# Designing a minibinder against DsbA

The target is the disulfide bond formation protein DsbA from Streptomyces.

Target sequence: MSDSTTARPVVLDVWCELQCPDCRSALGDLRALRERYGDRLELRLRHFPLDKHKHAFAGAQAAEEAAEQGKGWPYVEAVLERTGELAAKGEPFLVEVARELGLDAEEFDTALIDGRHILIVDADQAEGKAIGVTGTPTYVIDGERLDGGKSQEGLRARIEEITDRLLGGSESESRSGSGSGSDA

Starting binder: SAERELERDLATLEKLQKLEGRFQQVLTNQENKIAELSREIGAGPTPRLERQRNKQAARKEESKRIFAAFQEAFAQFLREFEARARRRQ

Co-folded model of the target and the binder:
């Protein structure tokens, strides 16, 4: 009935890569945001593999394949919880995690070597550089860039503040507009 | 300005060279995987191994098509880059 007036989800772009310890440290906040807002907040993974991390590009390709197989964020979280194993083992670890999650491991292994996700990962990295991303994690919400690479203190609260403001504006428009009623 | 244009051109060139290297490594990795499967088949052929090798060969042909398209675009960029460089002289 009112789908044309239903507010679209607030989008949080999360620029990260799977070998980054600071991205691992961000997992608690990302889970809390997902629990608080559900479908009203869309977390978008944006790839930003850091050159200093040997397996970051392969990790980004793995995340894309996992997303294509329907378990993008579960895969990202599982790898980040064990970032030391990615650093130590490389691509075999990425396939191991896929198998543990019940993904098609044979297709996953193929995707890591055939280059199918190279351009998507490169395009994300290029866009991140263009908007000023220099490290991970970096959050972008409502045009505001929040750098979590040095400290994540206060960032969840800021993201919640922006999200609540955007949802509050959207909620005030759903039934009667701004609350002043219709004069026309 | 000419300086900003050159700076953008050099950044694009670096990016394209890096992508070229990634695609070259893809083809190398696919060739190695197919060779590995061929050795396994020689030691003990099974329908599963044959299907795996056929799948990898098909993926390699697709990767070659994508890389060829990339190489055409890169070559075009290089021609334009050289023309712009000549005009800046």

All structures and effects on binding described here are computed predictions, not measurements.

## Around the target's D114, L119 and F57

What does F23L/R59M do to the starting binder? The variant is predicted to bind far worse and has no reliable placement. Originally, the binder's F23, on helix 1, rests against the target's I118 and L119, while R59, on helix 2, forms a salt bridge with target D114. Shrinking the hydrophobic side chain or removing the charge could each be responsible.

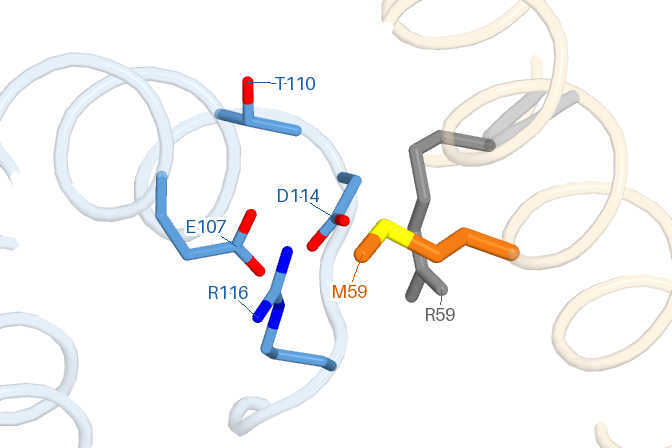
R59M is shown near target E107, T110, D114 and R116, with the old side chain gray, the new one orange and target residues blue. These views use one predicted model apiece and draw its polar contacts as dashes; the text follows the consensus of the predictions, so the two can differ.

How does R22Y/R59D compare? It is expected to be a much weaker binder, again without a dependable bound structure. Tyrosine replaces an arginine lying against the target's F57, and aspartate may repel target D114, though the two effects cannot be separated.

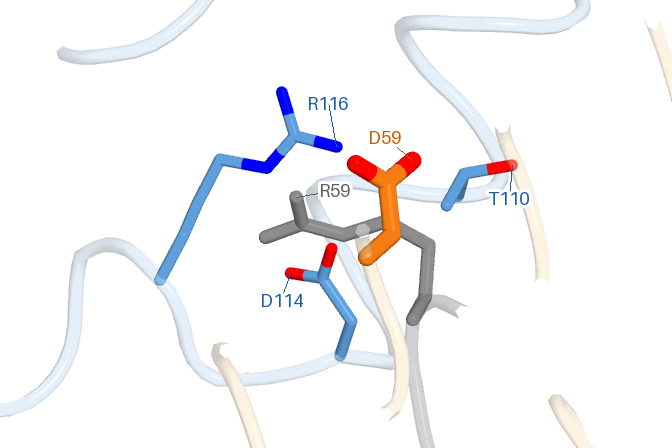
R59D is shown with target T110, D114 and R116.

What about K15A/P47A/I66M/F67Y? Predicted binding is about the same, so the starting design remains the baseline. Binder position 15 loses its salt bridge to target D122, M66 reaches target L119, and positions 47 and 67 make no lasting contact before or after. The loss and gain may cancel, or both may matter little.

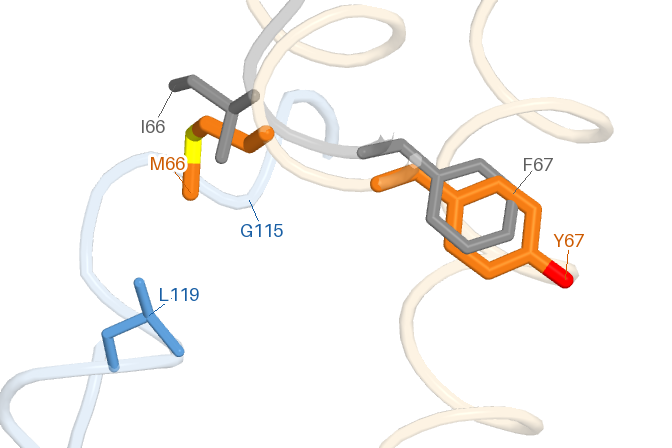
I66M and F67Y are shown with target G115 and L119.

Does R22Q/N29M change things? This pair is predicted to bind far worse, leaving the binder's placement uncertain. The binder's N29 only grazes target I113 in the baseline, so losing arginine against the ring of target F57 is a plausible cause, but methionine could also interfere.

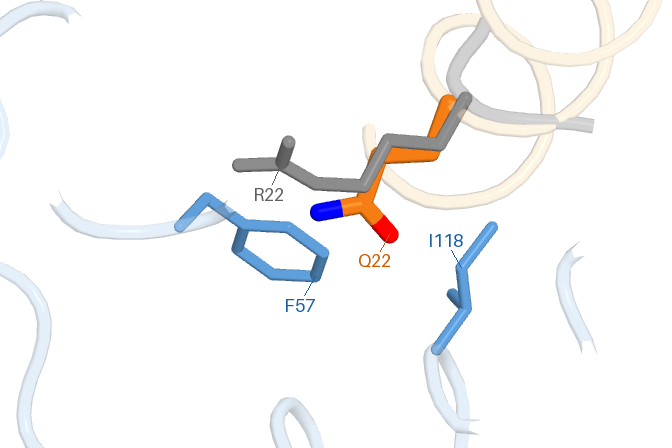
R22Q is shown with target F57 and I118.

## Beside the target's T110 and I113

What follows from L10A/Q56H? The design is expected to be a stronger binder and becomes the baseline. On helix 2, Q56's hydrogen bond to target T110 gives way to histidine packing against the same residue. The ring may suit threonine's partly nonpolar surface, although L10A, which makes no steady contact, could help indirectly. The binder's K18 also ends up near the like-charged target K129.

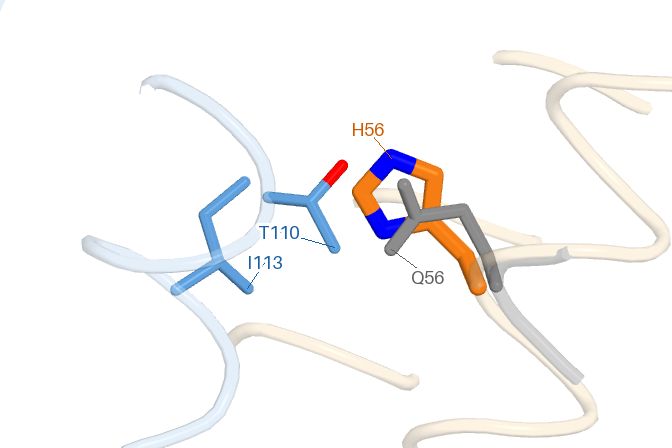
Q56H is shown with target T110 and I113.

And if the next round makes K33Y/H56N? Far worse binding is predicted, with no trustworthy pose, and neither mutation is kept. A bulky ring replaces the flexible lysine against target I113, while a smaller amide replaces the histidine against target T110. Either could spoil the fit.

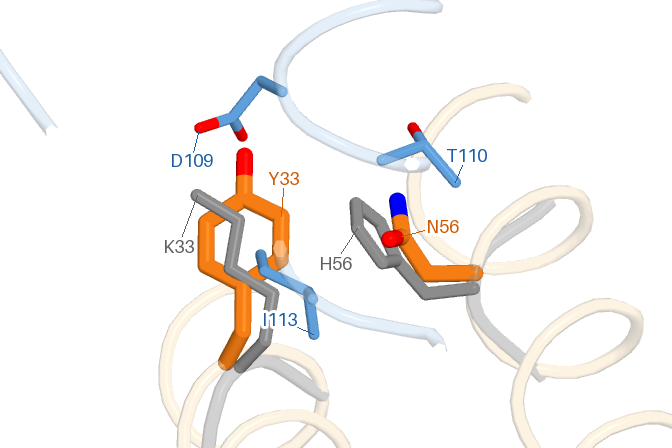
K33Y and H56N are shown with target D109, T110 and I113, with the variant laid onto the baseline's pose.

## The target's acidic patches and I118

How does K15R/L19R/R22Y/Q52K fare? It is expected to be a far weaker binder, and its position on the target is unresolved. L19R puts a charge where leucine nestles against target L119 and D122, which may be costly. However, the other mutations also alter residues touching the target's D122, F57 and E106, so no single cause stands out.

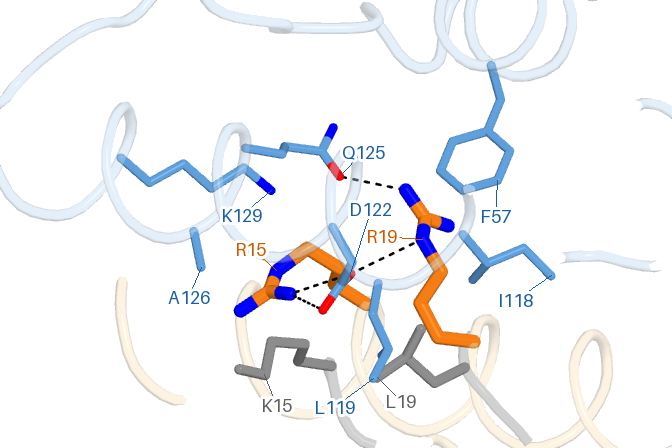
L19R and K15R are shown with target F57, I118, L119, D122, Q125, A126 and K129.

What happens with F23M/K55L? The variant is predicted to bind much worse. The binder's M23 loses phenylalanine's contacts with target I118 and L119, and L55 still touches target T110 but cannot form a salt bridge with E107. Elsewhere, binder K15 and K18 lose their bridges to target D122 and D51. New bridges from binder R22 to target D122 and binder R51 to target E106 apparently do not compensate.

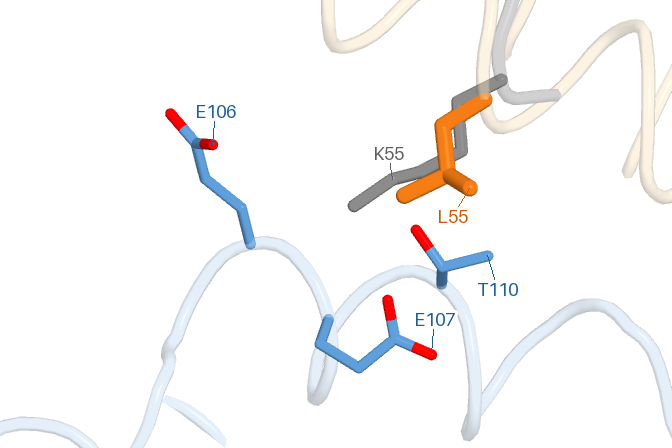
K55L is shown with target E106, E107 and T110.

What if the pair is K15L/F23M? This is expected to be a weaker binder than the baseline. The binder's L15 only brushes target D122, its salt bridge gone, and M23 again makes no stable contact. Binder K18 trades target D51 for Q125, and S63 loses its hydrogen bond to the backbone of target D114. Since the K15A variant tolerates losing that lysine, F23M is the likelier cause.

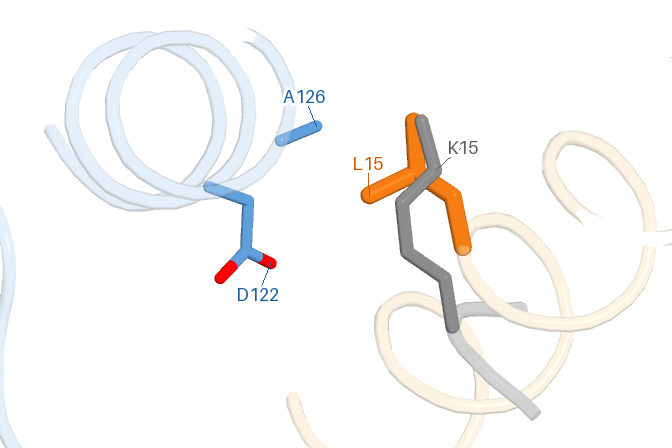
K15L is shown with target D122 and A126.

Where does F23S/K55A lead? It is predicted to bind far worse, and no convincing complex emerges. Serine is too small and polar to cover the target's I118 and L119 as phenylalanine does, and alanine offers no charge to target E107. Both losses may contribute.

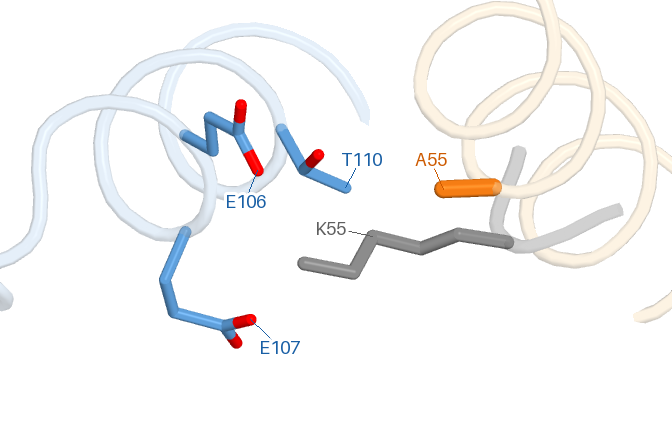
K55A is shown with target E106, E107 and T110.

What is the effect of K15R/N29D/K33Y/R59H? A much weaker binder is expected, so the baseline still carries only L10A/Q56H. The binder's R15 keeps the bridge to target D122 and reaches A126, but D29 and Y33 both lose touch with target I113. Binder H59 merely skims target D114, without a salt bridge. Every replacement tried for R59 accompanies a large drop, suggesting that its reach and charge matter, although none is tested alone.

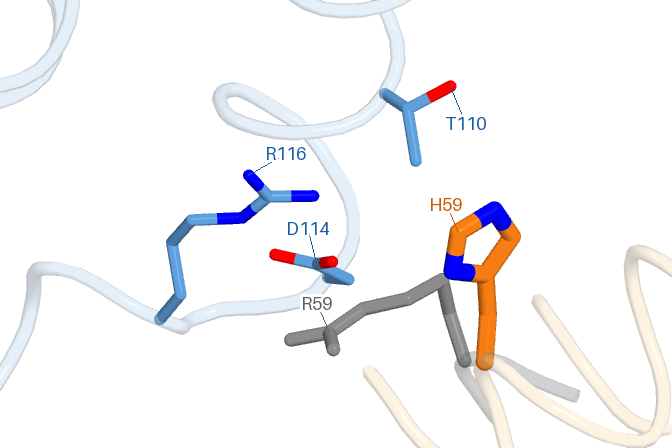
R59H is shown with target T110, D114 and R116.

## Near the target's G115 and E106, and along binder helix 2

How does the interface respond to V26A/Q52L? The design is predicted to bind better, and both mutations join the baseline. Where binder V26 presses on target D114, alanine only lightly touches I113, D114, G115 and I118. The binder's L52 lies against target E106 without glutamine's hydrogen bond. Binder R22, H56 and R59 gain contacts with target I118, I113 and T110, respectively. Perhaps alanine lets the helices settle closer, but either mutation could drive the gain.

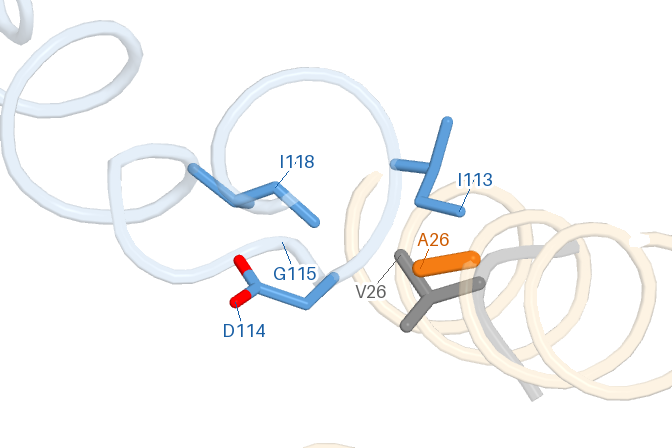
V26A is shown with target I113, D114, G115 and I118.

Does E50V/E62I make a difference? It is predicted to bind about equally well and is not carried forward. Neither helix 2 position holds a target contact before or after. Binder R48 loses a bridge to target E106, and R59 its contact with target T110, at no evident cost.

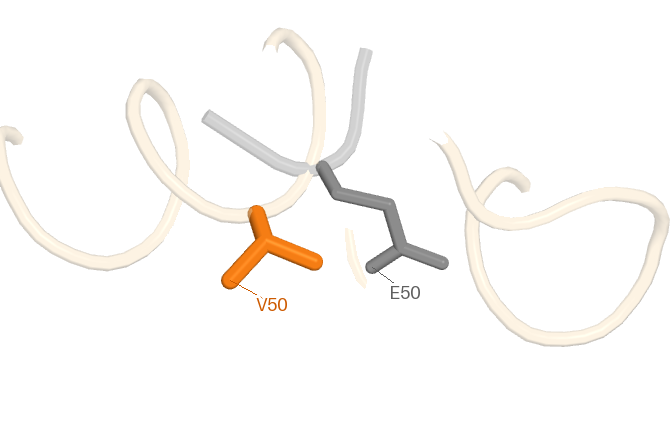
E50V is shown with no target residue close enough to draw.

## Facing the target's L119 and D122

What comes of L19I/Q25M/Q30H/H56F? This round's design is expected to be a far weaker binder, with no reliable pose, and is set aside. In the baseline, binder L19 meets target L119 and D122, Q30 meets target I113 and D114, and H56 meets target T110 and I113, while Q25 has no steady partner. Different branching or bulkier rings may fit these sites poorly.

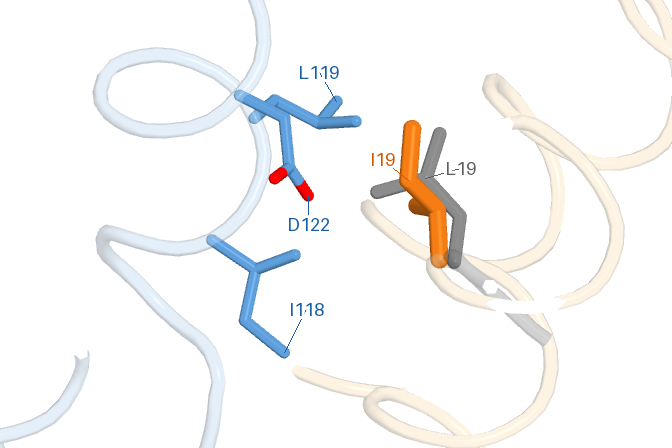
L19I is shown with target I118, L119 and D122.

How about K15R/Q24K/E50V/A73K? It is predicted to bind better and becomes the baseline. The binder's R15 preserves the salt bridge to target D122 and extends to A126, while the other mutated positions make no steady contact. Binder H56 and R59 lose their contacts with target I113 and T110, respectively. Arginine's reach or the added positive charge near an acidic surface might help, but K15R also appears in two much poorer variants, and the contacts do not settle the cause.

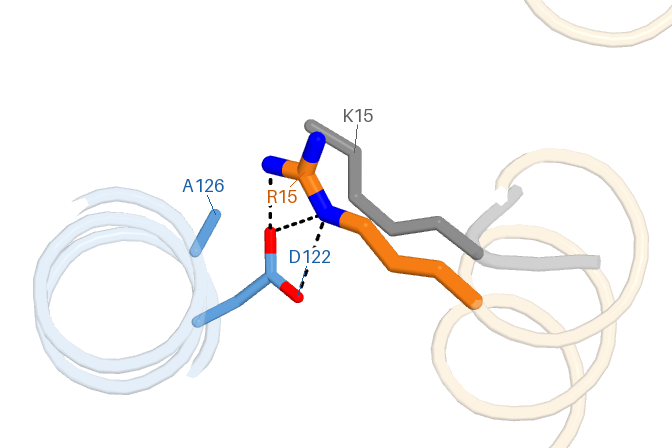
K15R is shown with target D122 and A126.

## The whole interface

The best design carries L10A/K15R/Q24K/V26A/E50V/Q52L/Q56H/A73K. It is expected to be a far stronger binder than the start, and its interface is confidently modelled.

Final sequence: SAERELERDAATLERLQKLEGRFKQALTNQENKIAELSREIGAGPTPRLVRLRNKHAARKEESKRIFAAFQEKFAQFLREFEARARRRQ

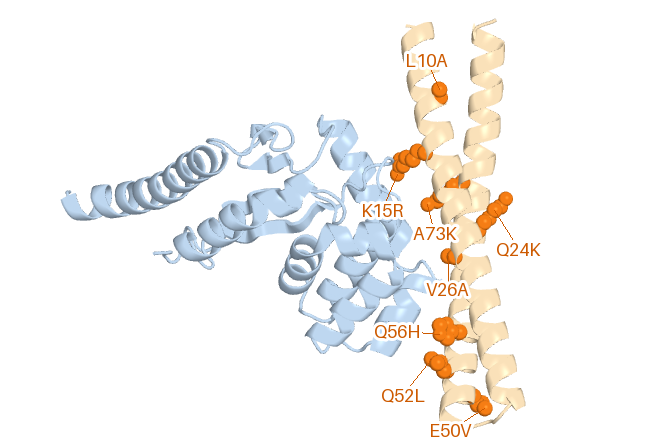
The final complex is shown with the target pale blue, the binder pale orange and side chains that differ from the start as orange spheres.

On binder helix 1, the predictions favor hydrophobic L19 and aromatic F23 over the target's I118 and L119 patch, R22 against target F57, and Q30 and K33 beside target I113. Positive side chains at binder positions 15 and 18 pair with target D122 and D51, though the charge at 15 appears dispensable in one combination. A small residue at 26 is favored together with leucine at 52.

On helix 2, they favor positive R48, R51 and K55 facing target E106 and E107, histidine at 56 against target T110, and R59 and S63 holding target D114. Because mutations always come in groups here, these individual preferences are inferences. The changes the predictions most consistently discourage are replacing the binder's R22, F23, K55 or R59, and placing tyrosine at position 33.